The target, a PH domain-containing protein from Gammaproteobacteria: MKLRWSDRSTDDLAEIYWYIARNNPQNAKQWVDKLRKRARDAAHSALIGRIVPELGQADIREVFVEHYRIVYRVEDDGISVLTVFEGHRVLKL

The starting binder, a nanobody: QVQLVESGGGLVQPGGSLRLSCAASGFTFSKHYMTWVRQAPGKGPEWIAVILRRGSAIRTDSTKGRFTISRDNAKNTLYLQMTSLKPEDTALYYCAKLDFDPGELFIDYRGPGTQVTVSS

Computed backbone of the complex, before any changes:
Amino acid sequence: MKLRWSDRSTDDLAEIYWYIARNNPQNAKQWVDKLRKRARDAAHSALIGRIVPELGQADIREVFVEHYRIVYRVEDDGISVLTVFEGHRVLKL
Amino acid sequence: QVQLVESGGGLVQPGGSLRLSCAASGFTFSKHYMTWVRQAPGKGPEWIAVILRRGSAIRTDSTKGRFTISRDNAKNTLYLQMTSLKPEDTALYYCAKLDFDPGELFIDYRGPGTQVTVSS
């Protein structure tokens, strides 16, 4: 199954990396690796994520790593990650 | 061939300002994150800021907001606007092309740098 990252979601990962690296540089890579792994797991079983409650669309789902939301679109051959952000923030697609 | 060429460094008095430029070629500039790094004599490299493909910036606090990173994708040029310069800002400043995906954020190529010296 294919895993694709939108330009926005790649920018989101870079932003998370640098946010963590400012205070804890040794953990920044490990944290981003957790997010990427969670997304890869979702690509293998795309319906394991819940339907995003703000949208209610069956093909827009999310999985979590702690307080981070990984929002993706289900596609015929995998997923496309749309955004990654802290869950207390407002979802913007 | 990837090339990054910095300019705009030099000798400046404390409190002064400089604008560094980094001319890029040999890759699709607009599709890459870029960064400025400085290295003072006898010290390790220090990341100043990262700029995303569309111009949003992620800054360290080491310069306390005195430095602003920007890019002009149409001119394939990265900038660092430096203000309120202090002797501790004396360093070799270089720009770098970052790669993110596959797997991690790392410096893929760096320029030779431009020297900034802050002294009275």

The site is helical, with an acidic patch (target Asp7, Asp11, Asp12 and Glu15) beside a hydrophobic one (target Leu13, Ala14, Tyr17 and Trp18). At the start, binder Tyr33 and Arg53 meet the acidic patch, while binder Trp47, Val50, Ile58, Phe100 and Leu105 cover the hydrophobic one. All structures and binding effects here are predictions, not measurements. Each candidate makes swaps in the working design, the best binder so far.

Problem: Do Y33N, L52N and G103D leave the target more firmly bound than the starting design does?

Solution: No, less firmly, the prediction says. Binder Tyr33 had hydrogen-bonded to target Thr10 and Asp11, while the other two positions only grazed the site. The candidate cannot be placed reliably, so contacts offer no explanation.

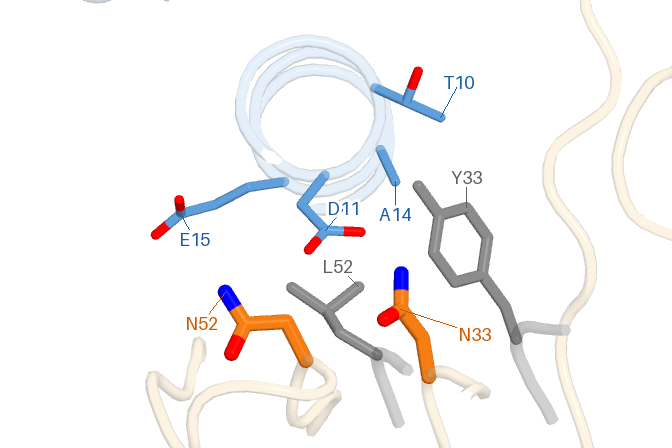
Y33N and L52N near target Thr10, Asp11 and Ala14, with old side chains gray, new ones orange and target residues blue. Each close-up shows one of several predicted models, with close polar atoms joined by dashes; the text follows the consensus of the predictions, so the two can differ.

Problem: Do S56R, I58L and P102G impair binding?

Solution: No, predicted binding improves greatly, and this becomes the working design. In the binder's CDR2 loop, Arg56 replaces an idle serine and forms salt bridges with target Asp12 and Glu15, while Leu58 preserves packing against target Glu15 and Trp18. In CDR3, Gly102 gains a backbone hydrogen bond to target Lys29. Charge pairing plausibly helps, though no swap is tested alone.

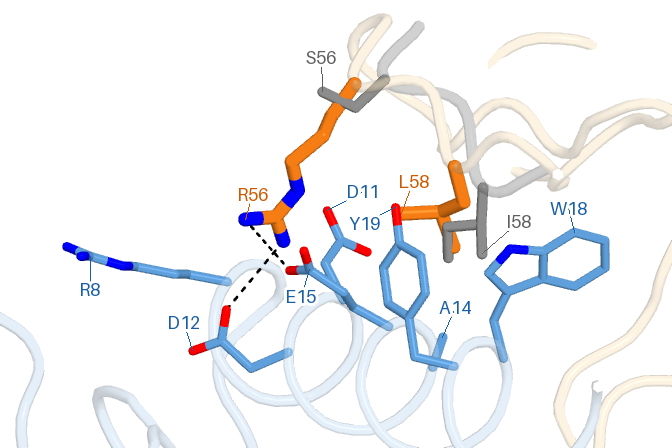
I58L and S56R near target Asp12, Glu15 and Trp18.

Problem: How is binding affected by L52Y, G103L and L105V?

Solution: Very negatively, as modelled. Binder Leu52 had rested against target Asp11, and binder Leu105 against target Tyr17 and Trp18. Added bulk at 52 and 103 might crowd the interface, but no dependable structure emerges to check this.

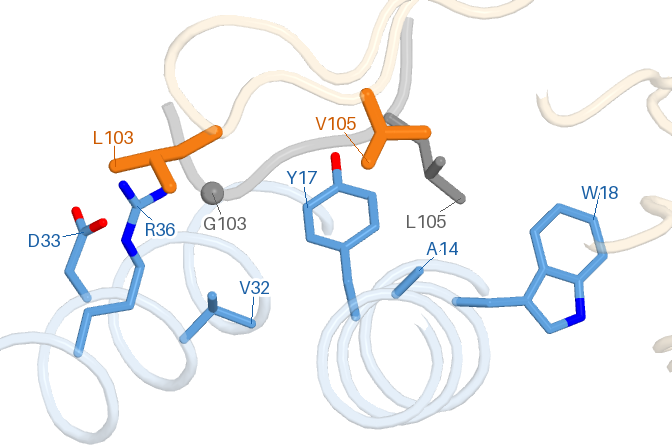
G103L and L105V, overlaid on the earlier design's pose, near target Tyr17, Trp18 and Val32.

Problem: Is binding lower or higher after Y33I, L52H and E104D?

Solution: Much lower, by prediction. The replaced residues had touched target Asp11, Ala14, Tyr17 and Lys29. With all three binding loops altered and the placement uncertain, the cause stays open.

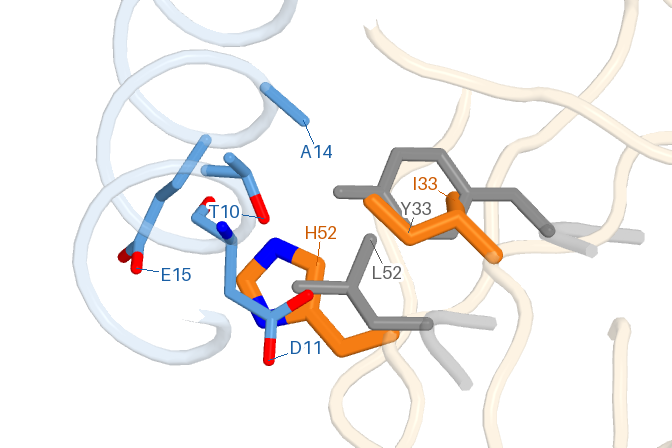
Y33I and L52H near target Asp11 and Ala14.

Problem: Is the combination of L52V, R59Y and F100Y a gain or a loss?

Solution: A predicted loss. Binder Val52 still meets target Asp11, but the backbone hydrogen bond from position 59 shifts from target Trp18 to Arg22, which loses its salt bridge to binder Asp61. Binder Tyr100 gives up contact with target Tyr17, perhaps because its hydroxyl suits the hydrophobic patch poorly.

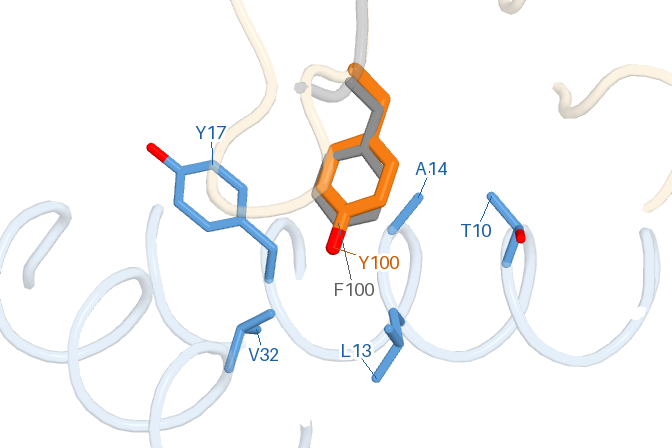
F100Y near target Leu13, Ala14 and Tyr17.

Problem: Does R53I hold the target more firmly than the working design does?

Solution: Yes, more firmly in the model, and the swap stays. Binder Arg53 had a salt bridge to target Asp11 and a hydrogen bond to target Asp7. Isoleucine simply leans on that Asp7, while binder Tyr33 regains hydrogen bonds to the target backbone. The smaller side chain may let its neighbours settle, outweighing the lost charge pair.

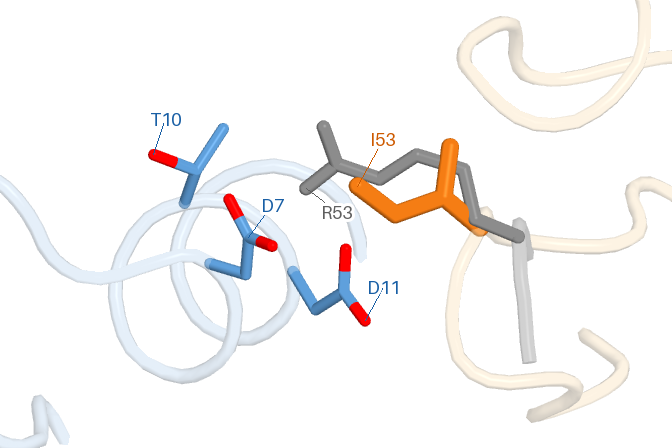
R53I near target Asp7, Thr10 and Asp11.

Problem: Does E104I impair binding?

Solution: Yes, predicted binding suffers. Both side chains lie against target Tyr17 and Lys29, so packing does not explain it. Glutamate's negative charge may be the better match for that lysine.

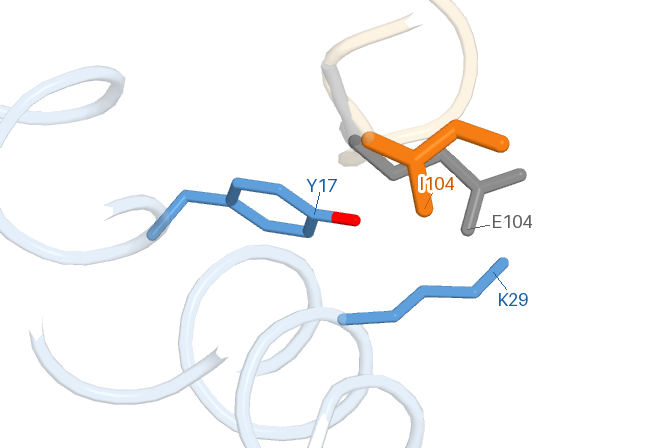
E104I near target Tyr17 and Lys29.

Problem: How do Y33W and F100Y affect binding?

Solution: Negatively, as computed. Binder Trp33 keeps a hydrogen bond to target Asp11 but loses those to the target backbone. Binder Tyr100 leaves target Leu13, Ala14 and Tyr17, touching target Val32 and Arg36. This again suggests that phenylalanine fits better, though tyrosine is not tested alone.

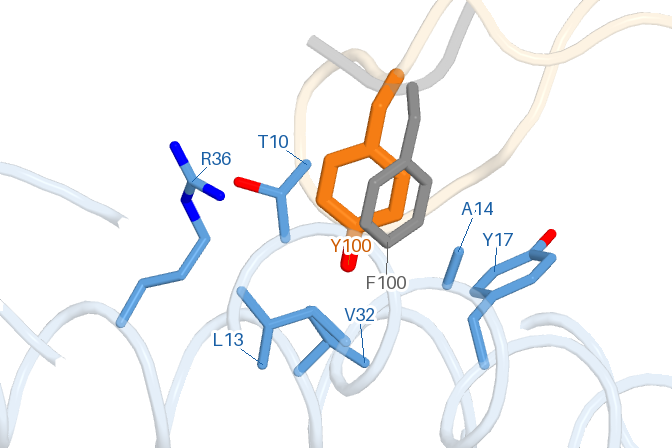
F100Y near target Leu13, Tyr17, Val32 and Arg36.

Problem: Is binding lower or higher after R54L?

Solution: Higher, by prediction, so it joins the working design. Binder Arg54 had sat close to target Arg8, positive against positive. Leucine keeps the packing with target Asp7 and Arg8, and its backbone hydrogen-bonds to target Asp11. Relief of repulsion is a likely reason.

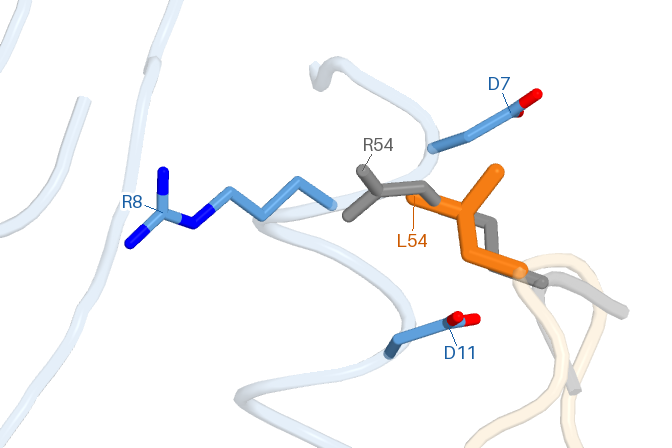
R54L near target Asp7, Arg8 and Asp11.

Problem: Would you call R56Y with L58F a gain or a loss?

Solution: A large computed loss. Binder Phe58 covers target Glu15 and Trp18 as leucine did, but binder Tyr56 finds no lasting partner. The missing salt bridges to target Asp12 and Glu15 are the main suspects.

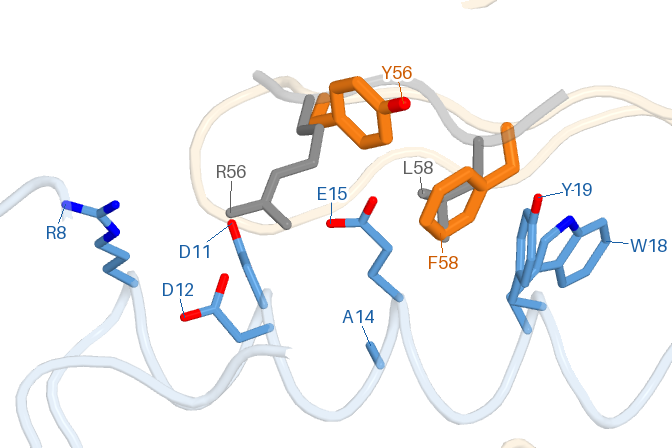
L58F and R56Y near target Asp12, Glu15 and Trp18.

Problem: Do Y33F, V50D and L52Q tighten the hold on the target?

Solution: No, the predicted hold is far looser. Binder Phe33 retains packing without tyrosine's hydrogen bonds, and binder Gln52 bonds to the backbone of target Asp11. Binder Asp50 loses valine's contact with target Trp18, and a charge beside that ring is probably costly.

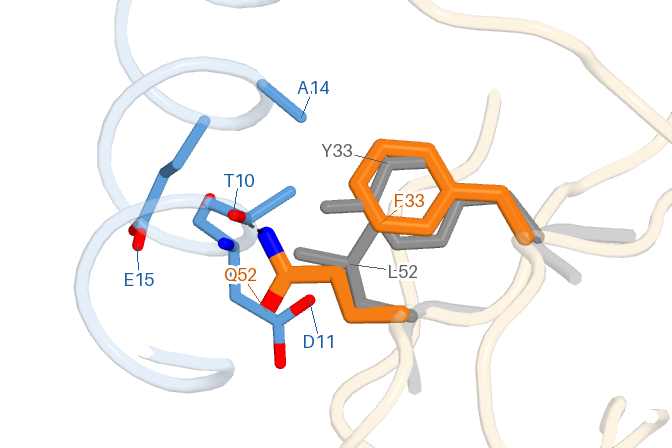
Y33F and L52Q near target Thr10, Asp11 and Ala14.

Problem: Do R59G, G103R and E104F impair binding?

Solution: Yes, severely in the model. Binder Gly59 keeps the backbone bond to target Trp18. However, binder Arg103 brings a positive charge near target Lys29 just as binder Phe104 removes a negative one, which may make this edge repulsive.

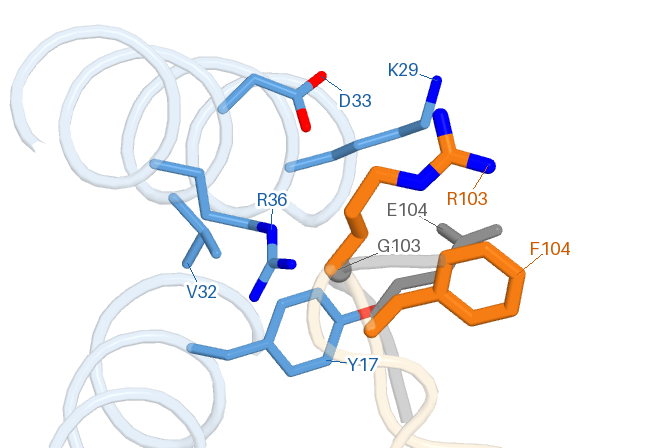
G103R and E104F near target Tyr17 and Lys29.

Problem: How is binding affected by L105N?

Solution: Very negatively, the prediction says. Binder Leu105 had nestled against target Tyr17, whereas asparagine makes no stable contact. This lone swap suggests that the aromatic ring needs a hydrophobic partner.

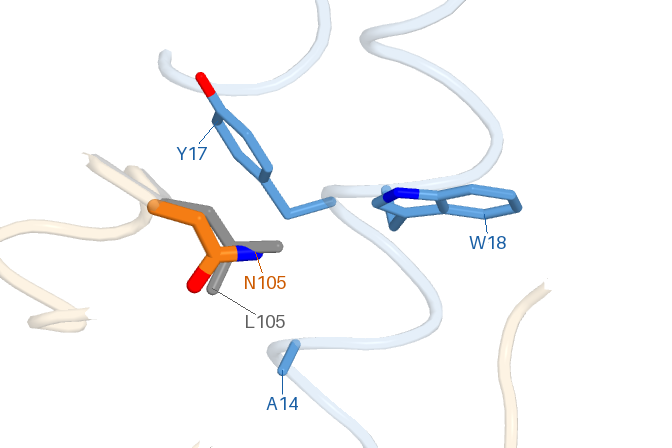
L105N near target Ala14, Tyr17 and Trp18.

Problem: Is binding lower or higher after Y33H, I53K and L54H?

Solution: Far lower, as computed. Binder His54 hydrogen-bonds to target Asp7 and Asp11, but binder His33 and Lys53 only brush the surface where their predecessors packed. The new polar contacts apparently cannot compensate.

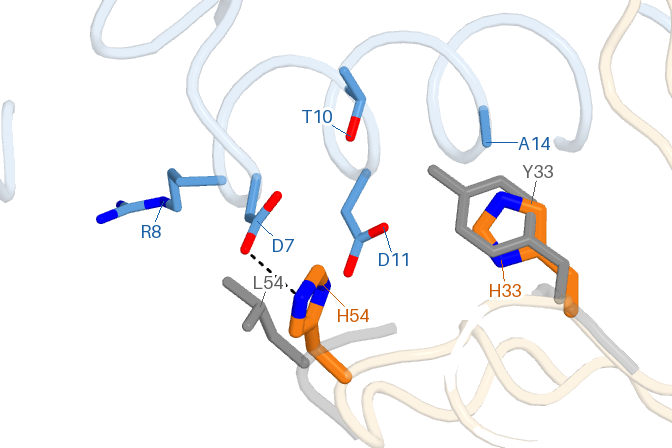
L54H and Y33H near target Asp7, Asp11 and Ala14.

Problem: Do Y33T, L52E and R59I add up to a gain or a loss?

Solution: A heavy predicted loss. Binder Thr33 and Ile59 lose their predecessors' hydrogen bonds and hardly reach the target. Binder Glu52 puts an acid beside target Asp11 and Glu15, where repulsion is likely, and binder Arg56 loses its bridge to target Asp12.

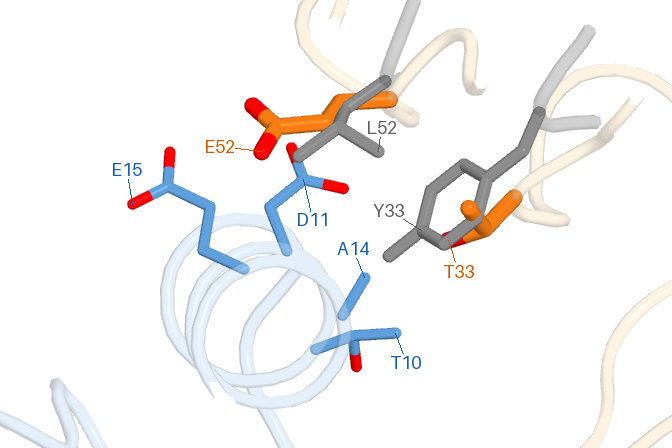
Y33T and L52E near target Asp11 and Glu15.

Problem: Do Y33L and A57I leave the target more firmly bound?

Solution: Yes, more firmly by prediction, and both are kept. Binder Leu33 only skims target Asp11 and Ala14, so tyrosine's hydrogen bonds are dispensable here. Position 57 makes no lasting contact before or after. The benefit may be indirect: binder Lys31 gains a salt bridge to target Asp7, and binder Ile53 adds packing against target Thr10 and Asp11. That bridge also appears in losing candidates, so it is not enough by itself.

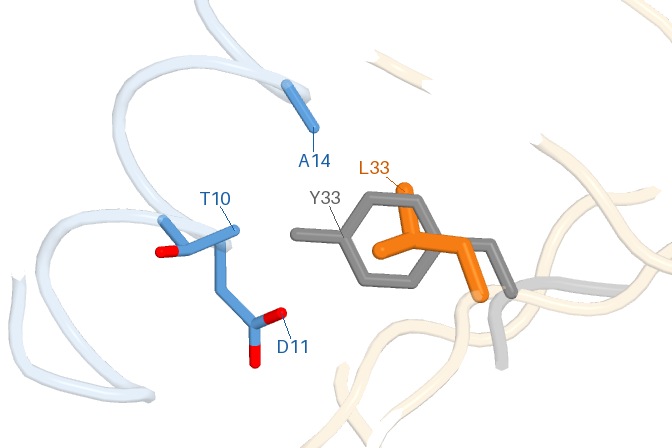
Y33L near target Thr10, Asp11 and Ala14.

Problem: Do K31P, G55R and R56K impair binding?

Solution: Yes, modelled binding weakens. Binder Pro31 forfeits the bridge to target Asp7, and binder Arg55 finds no steady partner. Binder Lys56 pairs with target Glu15 but not Asp12, perhaps because it lacks arginine's broad, forked tip.

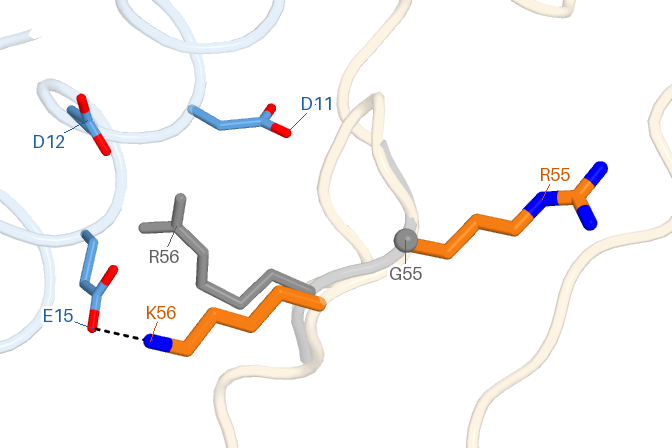
R56K and G55R near target Asp11, Asp12 and Glu15.

The best design carries Y33L, R53I, R54L, S56R, A57I, I58L and P102G, and is predicted to bind far better than the start: QVQLVESGGGLVQPGGSLRLSCAASGFTFSKHLMTWVRQAPGKGPEWIAVILILGRILRTDSTKGRFTISRDNAKNTLYLQMTSLKPEDTALYYCAKLDFDGGELFIDYRGPGTQVTVSS

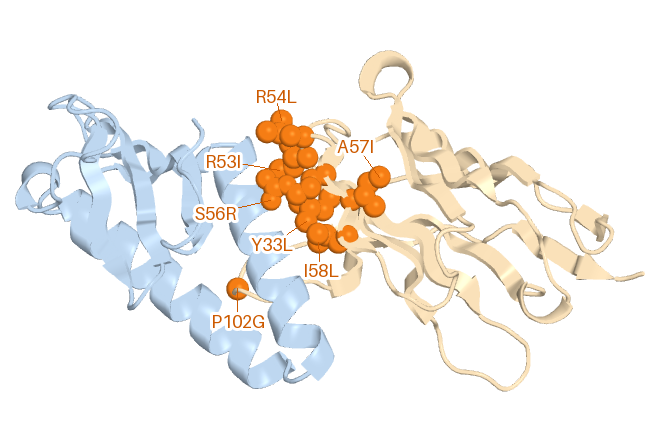
The final complex, with the target pale blue, the binder pale orange and side chains changed from the start as orange spheres.

At this target's acidic patch, the predictions favor carefully placed positive charge: binder Arg56 spanning target Asp12 and Glu15, and binder Lys31 beside target Asp7. At binder positions 53 and 54, near target Asp7 and Arg8, they prefer isoleucine and leucine to arginine.

The hydrophobic patch appears to want nonpolar cover, with binder Trp47, Val50 and Leu58 around target Trp18, and binder Phe100 and Leu105 against target Tyr17. Binder Gly102 and Glu104 suit target Lys29, while binder Asp61 pairs with target Arg22.

Single swaps argue against making binder position 105 polar or replacing the acid at 104 with a hydrophobic residue. Less directly, combined swaps argue against acids at 50 or 52, tyrosine at 56 or 100, and bulk or positive charge at 103.